The target is a DUF6429 domain-containing protein from Pseudomonadota, with the sequence: MGDPEIDVDLIDEAVLALMFLTLQREDRQLPIWRAWKSFDWAAMGRLHEKDLILDPVGKAKSVVITEEGRRRSEAAFYRLFACREESQATSEG

The starting design is a 63-residue minibinder, with the sequence: PKIDKKKVAAWKRMAEDFLADPKNAGASADILRAHRQIAAMLKILLENGGPTPEDQKKVEELQ

In silico complex, binder last:
């Protein structure tokens, strides 16, 4: 049988992009952001190795995202799932 | 931010097709779980415009 070749980087990028939708500020006084930890554990581990999130181990339902992680999650979300602009696909405008 | 429903639907379809294809039944548990979670989040995005705290539990329960 064909063993599916899975591009884990693509999967991790999708997960990171979706974490953007879950961002919330930890504290008004500190610039600390958290995202859901609900995703595939292996993906969370790889994101941690890349310093995009802090240690995901523990009981919390969310994880602290680094400044780089937050920036990349936003970029990934817009690239994968968002309209860049109300761009003209045709002659609409 | 405005979602691109075509992009989201295409990604959701890709994840669902991966899961439905018997050739992929032998994929690792991690890969299968990731596809289930991606599909679920994209469904939420399409139907509700974005996840709620209640949706977090639904996504977590996809094992």
């Amino acid at each position: 049988m064909g063993d599916p070749e899975i591009d884990v980087d693509l999967i991790d990028e999708a997960v990171l992009a979706l974490m953007f939708l879950t961002l919330q500020r930890e504290d008004r006084q500190l610039p600390i952001w958290r995202a859901w930890k609900s995703f595939d554990w292996a993906a969370m581990g790889r994101l941690h190795e890349k310093d995009l999130i802090l240690d995901p181990v523990g009981k919390a339902k969310s994880v602290v995202i680094t400044e780089e992680g937050r920036r990349r999650s936003e970029a990934a979300f817009y690239r994968l799932f968002a309209c860049r602009e109300e761009s003209q696909a045709t002659s609409e405008g | 931010p405005k979602i691109d429903k075509k992009k989201v639907a295409a990604w959701k379809r890709m994840a669902e097709d991966f899961l439905a294809d018997p050739k992929n039944a032998g994929a690792s548990a991690d890969i299968l779980r990731a596809h289930r979670q991606i599909a679920a989040m994209l469904k939420i995005l399409l139907e509700n415009g974005g996840p709620t705290p209640e949706d977090q539990k639904k996504v977590e329960e996809l094992q």

The site on the target has three parts. Helices supply a hydrophobic surface that includes Leu10, Ile11, Ala14, Leu18, Leu21, Phe77, Leu80 and Phe81. A stretch from Trp36 to Asp40 mixes aromatic and polar groups, and a loop presents Ala82 and Cys83. The binder meets these with three helices and its N-terminal loop. Structures and effects alike are computed rather than measured, each effect coming from a comparison of predicted interfaces. Every mutant is built on the running best, initially the starting design, and judged against it.

The first mutant changes binder Leu62 to Ile and is predicted to bind more tightly. This position lies in the loop at the binder's C-terminus, where neither side chain keeps any lasting contact with the target. The contacts therefore do not explain the gain. Ile62 is carried forward in the new running best.

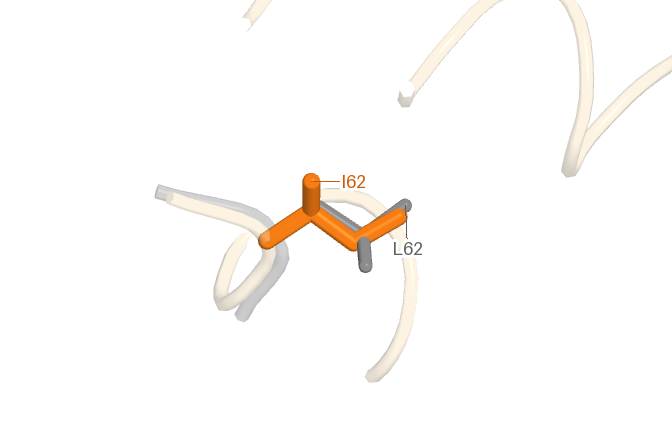
Binder Leu62 to Ile, with the old side chain in gray and the new one in orange; target residues, blue in the close-ups, are too distant to be drawn here. Here and below, any dashes link polar atoms that lie close in one sampled model; the description keeps to bonds found in a majority of the models.

Changing binder Lys2 to Ile together with Ala34 to Asn gives a mutant predicted to bind far more weakly. In the N-terminal loop, Ile2 keeps the backbone hydrogen bond to target Cys83 but shifts its packing from that residue to target Tyr78. In the second helix, Asn34 rests against target Asp40, as alanine does. The two effects cannot be separated here, and neither replacement is kept.

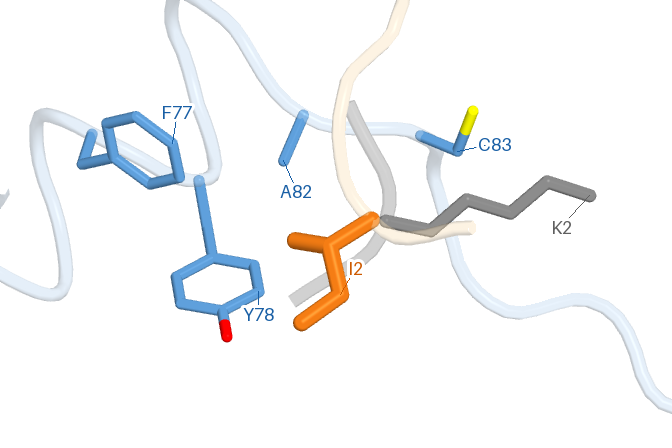
Binder Lys2 to Ile, beside target Phe77, Tyr78, Ala82 and Cys83.

With Leu42 to Tyr, in its second helix, the binder is predicted to bind far more weakly. The leucine lies against target Phe81, whereas the mutant cannot be placed reliably on the target, so its contacts are unknown. A larger ring tipped with a polar hydroxyl plausibly fits poorly in this hydrophobic spot. Leu42 stays.

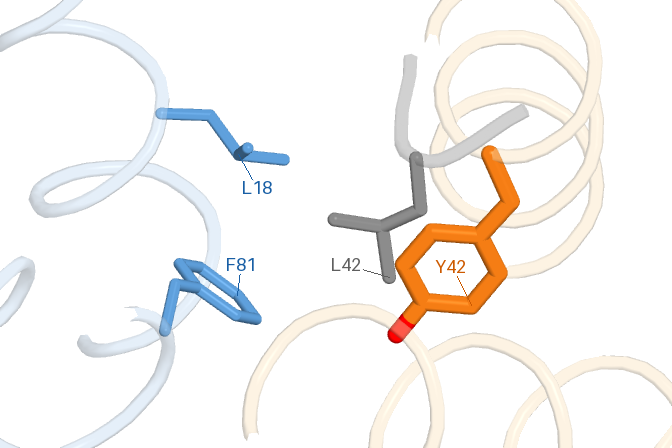
Binder Leu42 to Tyr, with the mutant laid onto the earlier design's pose near target Leu18 and Phe81.

The replacement of binder Pro51 to Leu yields a design predicted to bind more weakly. The proline, in the loop before the third helix, touches target Trp36, and leucine touches both Trp36 and target Leu21. However, binder Ile38 loses target Leu18, and binder Val59 loses target Phe39. The rigid proline may help set the neighbouring helices in place, and it is retained.

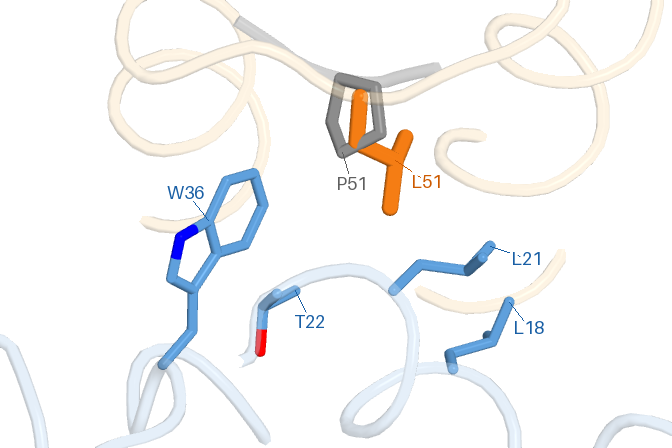
Binder Pro51 to Leu, with target Leu18, Leu21, Thr22 and Trp36.

A mutant carrying Met41 to Leu in the binder's second helix is predicted to bind far more weakly. Methionine spans target Leu18, Trp36 and Phe39, while leucine no longer reaches the tryptophan. Binder Ile38 also parts from target Val15, and binder Val59 from target Phe39. This surface seems to suit a long, flexible side chain better than a branched one of similar hydrophobicity, and Met41 remains.

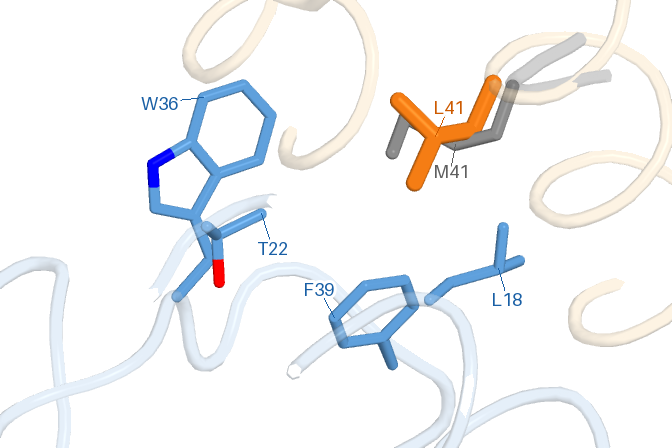
Binder Met41 to Leu, among target Leu18, Thr22, Trp36 and Phe39.

When Gln56 is changed to Ile in its third helix, the binder is predicted to bind more weakly. Glutamine lies against target Trp36 and forms hydrogen bonds with it and with the backbone of target Lys61. Isoleucine touches target Thr22 and Trp36, but its side chain cannot form either bond. The extra nonpolar contact apparently fails to repay that loss, and the replacement is dropped.

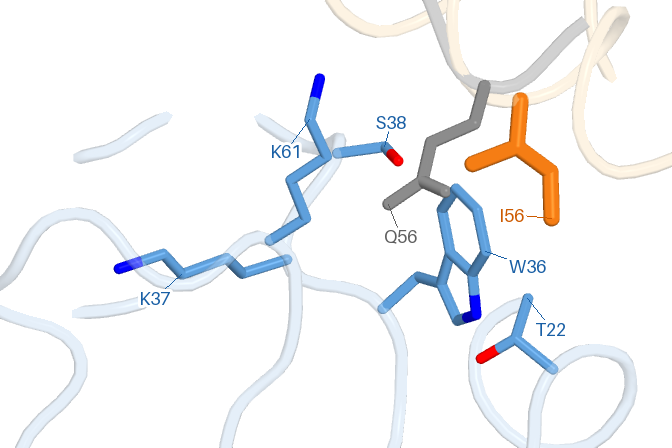
Binder Gln56 to Ile, near target Thr22, Trp36, Ser38 and Lys61.

The mutant combining binder Pro1 to Leu and Ala34 to Ser is predicted to bind more tightly. Leu1 meets the same aromatic pair as proline, target Phe77 and Tyr78, and may adapt to it more easily. Where Ala34 rests on target Asp40, serine only grazes that residue and target Ile11 and Ala43. Neither replacement can be credited alone, and both enter the running best.

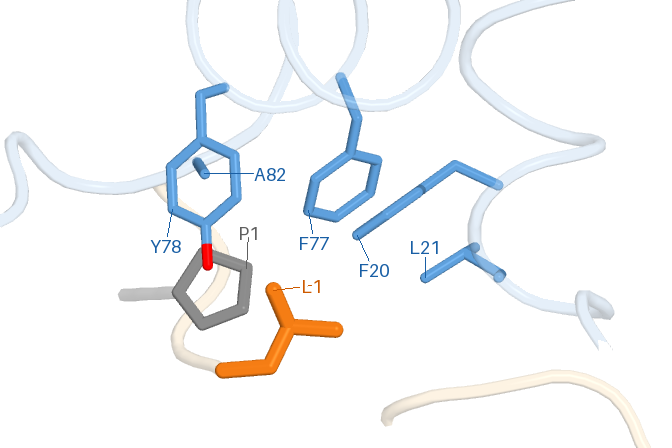
Binder Pro1 to Leu, with target Phe20, Leu21, Phe77, Tyr78 and Ala82.

Trp11 to Leu, in the first helix, gives a binder predicted to bind far more weakly. The broad indole ring covers target Leu10, Ala14 and Phe81, joining parts of the target that lie far apart in sequence. Leucine reaches only target Leu80 and Phe81, so it is probably too small to bridge them. The running best keeps its tryptophan.

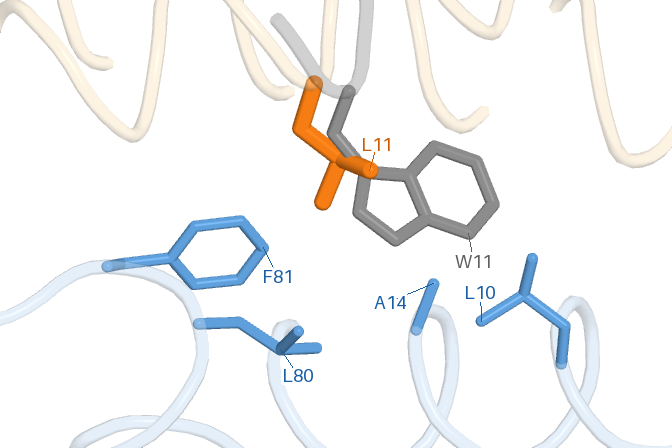
Binder Trp11 to Leu, among target Leu10, Ala14, Leu80 and Phe81.

With both Val8 to Ala and Asp30 to Ser, the binder is predicted to bind more tightly. In the second helix, Asp30 forms a salt bridge with target Arg46 but also sits close to the like charge of target Asp40. Serine gives up the bridge and hydrogen-bonds to Asp40, while binder Arg33 loses its own salt bridge to that residue. In the first helix, Ala8 retains little of valine's contact with target Phe81, and nearby binder Ile3 now meets target Phe77. Relief of charge repulsion is a reasonable explanation, although the pairing leaves it unproven. Both replacements are carried forward.

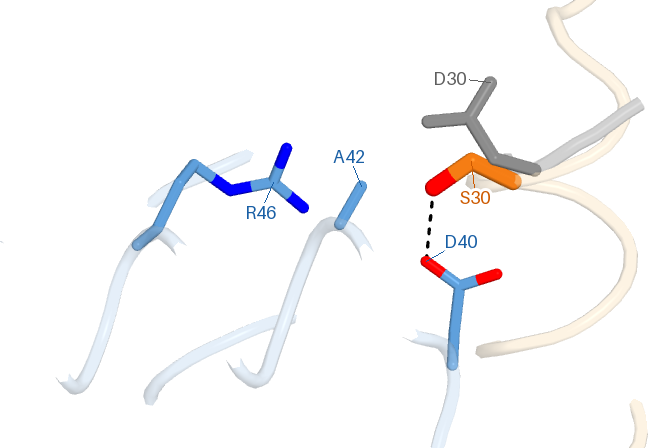
Binder Asp30 to Ser, beside target Asp40, Ala42 and Arg46.

Binder Ser30 to Leu and Ser34 to Lys together produce a mutant predicted to bind far more weakly. No dependable arrangement of the complex emerges, so the new contacts cannot be described. Leucine cannot reproduce the side-chain hydrogen bond to target Asp40, and lysine adds length and charge where serine only brushes the target. Crowding at either position could be responsible, and both serines stay.

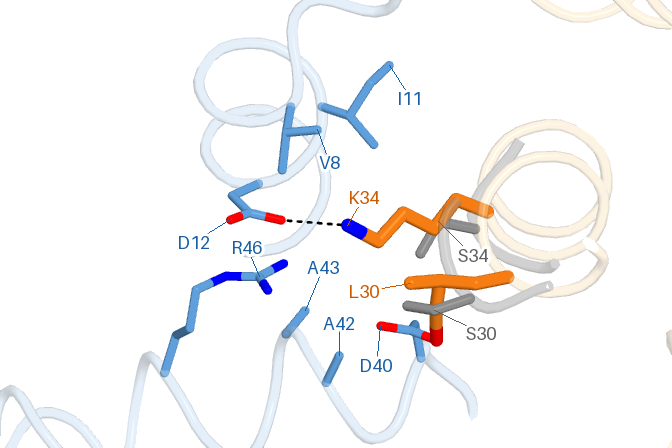
Binder Ser30 to Leu and Ser34 to Lys, with target residues including Ile11, Asp12, Asp40, Ala43 and Arg46.

After the replacement of Gln37 to His in its second helix, the binder is predicted to bind more weakly. Both side chains hydrogen-bond to the backbone of target Ser38 and Asp40 and lie against target Phe39, and histidine also presses on Asp40. Salt bridges appear elsewhere, while binder Gln56 loses a backbone hydrogen bond with target Ser38. These mixed changes offer no clear explanation. Gln37 is kept.

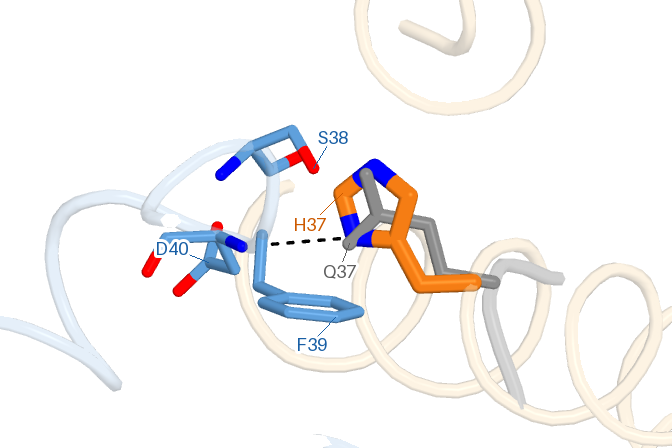
Binder Gln37 to His, alongside target Ser38, Phe39 and Asp40.

The mutant with binder Lys23 to His is predicted to bind about as tightly as the running best. This loop lysine only skims target Pro4, and histidine has no persistent partner on the target. The position appears peripheral to the interface, and the replacement is not adopted.

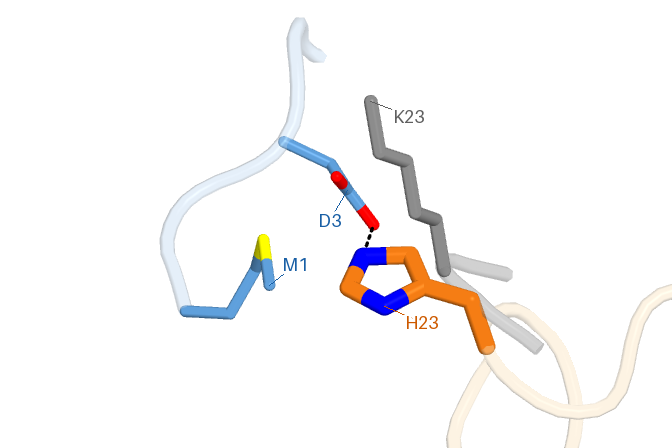
Binder Lys23 to His, with target Met1 and Asp3.

Pairing Asp4 to Glu with Glu60 to Met gives a binder predicted to bind more weakly. In the N-terminal loop, Glu4 preserves the backbone hydrogen bond to target Phe81 and the packing against target Ala82 and Cys83. In the third helix, Met60 touches target Ser38 as glutamate does. Contacts around that helix shift, however: among gains and losses, binder Gln56 lets go of target Lys61, and binder Val59 of target Trp36. The cost cannot be assigned to either replacement, and both are discarded.

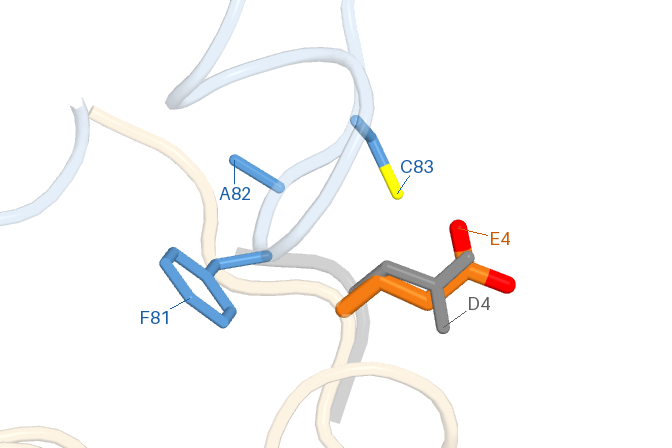
Binder Asp4 to Glu, next to target Phe81, Ala82 and Cys83.

With Ser34 to Asn as its only replacement, the binder is predicted to bind more weakly. Asparagine settles against target Ile11 and Asp40, which serine hardly reaches, and binder Ile38 also gains contact with Ile11. More contact is thus not necessarily better. Together with the earlier double mutants bearing asparagine or lysine here, the result suggests that there is room for only a small residue. Ser34 remains.

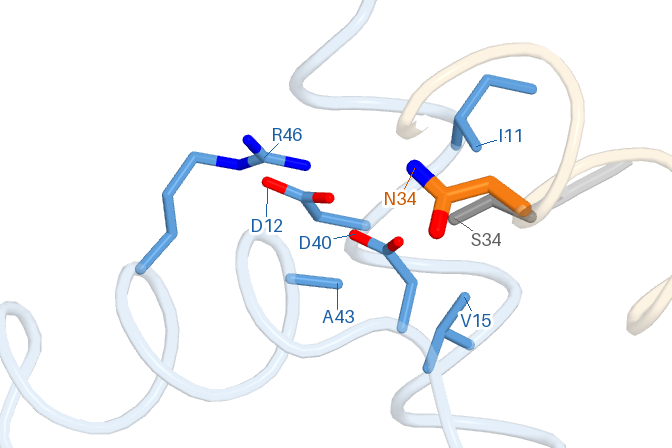
Binder Ser34 to Asn, among target Ile11, Asp12, Val15, Asp40, Ala43 and Arg46.

Binder Ser30 to Gly leaves predicted binding essentially unchanged. Glycine loses the hydrogen bond to target Asp40 and makes only faint contact with it, while binder Met41 picks up target Trp36. The bond therefore seems dispensable, and any earlier benefit at this position more likely comes from removing aspartate than from adding a hydroxyl. The running best retains Ser30.

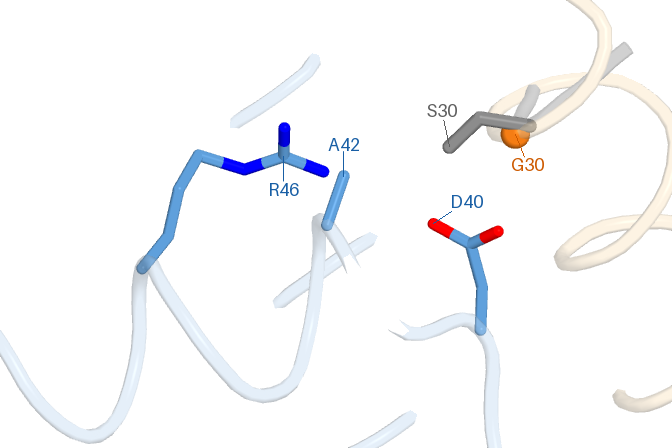
Binder Ser30 to Gly, beside target Asp40, Ala42 and Arg46.

A mutant with binder Ile3 to Leu and Ile38 to Leu is predicted to bind more weakly. In the N-terminal loop, Leu3 adds target Phe81 to the existing contact with target Phe77. In the second helix, Leu38 keeps target Ala14 and Leu18 but loses Val15, and elsewhere binder Leu45 separates from target Phe77. Moving a side-chain branch may disturb the hydrophobic fit, though it is unclear which position matters more. Neither replacement is kept.

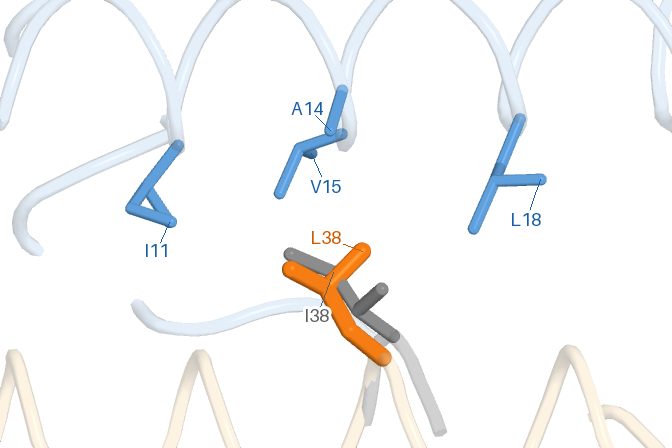
Binder Ile38 to Leu, with target Ile11, Ala14, Val15 and Leu18.

The best design overall carries Pro1 to Leu, Val8 to Ala, Asp30 to Ser, Ala34 to Ser and Leu62 to Ile. Its interface is modelled with confidence, and it is predicted to bind far more tightly than the starting design.

Its sequence is: LKIDKKKAAAWKRMAEDFLADPKNAGASASILRSHRQIAAMLKILLENGGPTPEDQKKVEEIQ

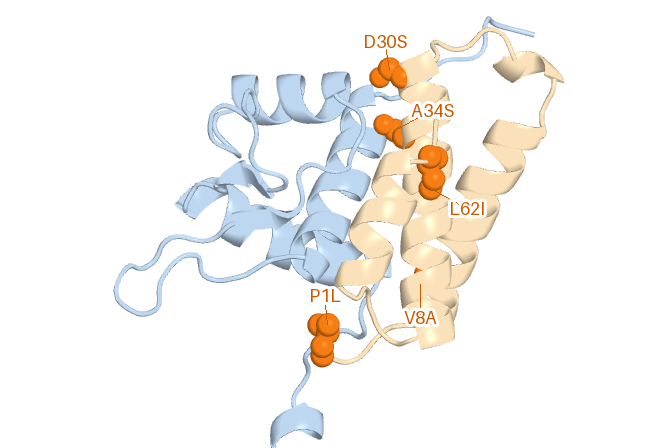
The whole final complex, with the target in pale blue, the binder in pale orange and the side chains that differ from the start as orange spheres.

Against this target, the predictions favor a hydrophobic face of closely matched shape. Binder position 11 calls for a broad aromatic ring across target Leu10, Ala14 and Phe81, position 41 for a long, flexible methionine by target Leu18 and Phe39, and position 42 for an aliphatic leucine by target Leu18 and Phe81. The single replacement tried at each carries a large predicted cost. Binder Pro51 is also preferred, as are Leu1, Ile3 and Ile38, although the evidence for those three comes only from paired replacements.

Around this face, the predictions favor glutamine at binder positions 37 and 56, where it hydrogen-bonds to the target's backbone, and the best design keeps its N-terminal loop bonded to the backbone of target Phe81 and Cys83. Beside target Asp40 they favor small, uncharged residues: serine or glycine at binder position 30, and serine at 34. They argue against added bulk there, probably against a negative charge at position 30, and against assuming that a similar hydrophobic residue or an extra contact will improve the fit.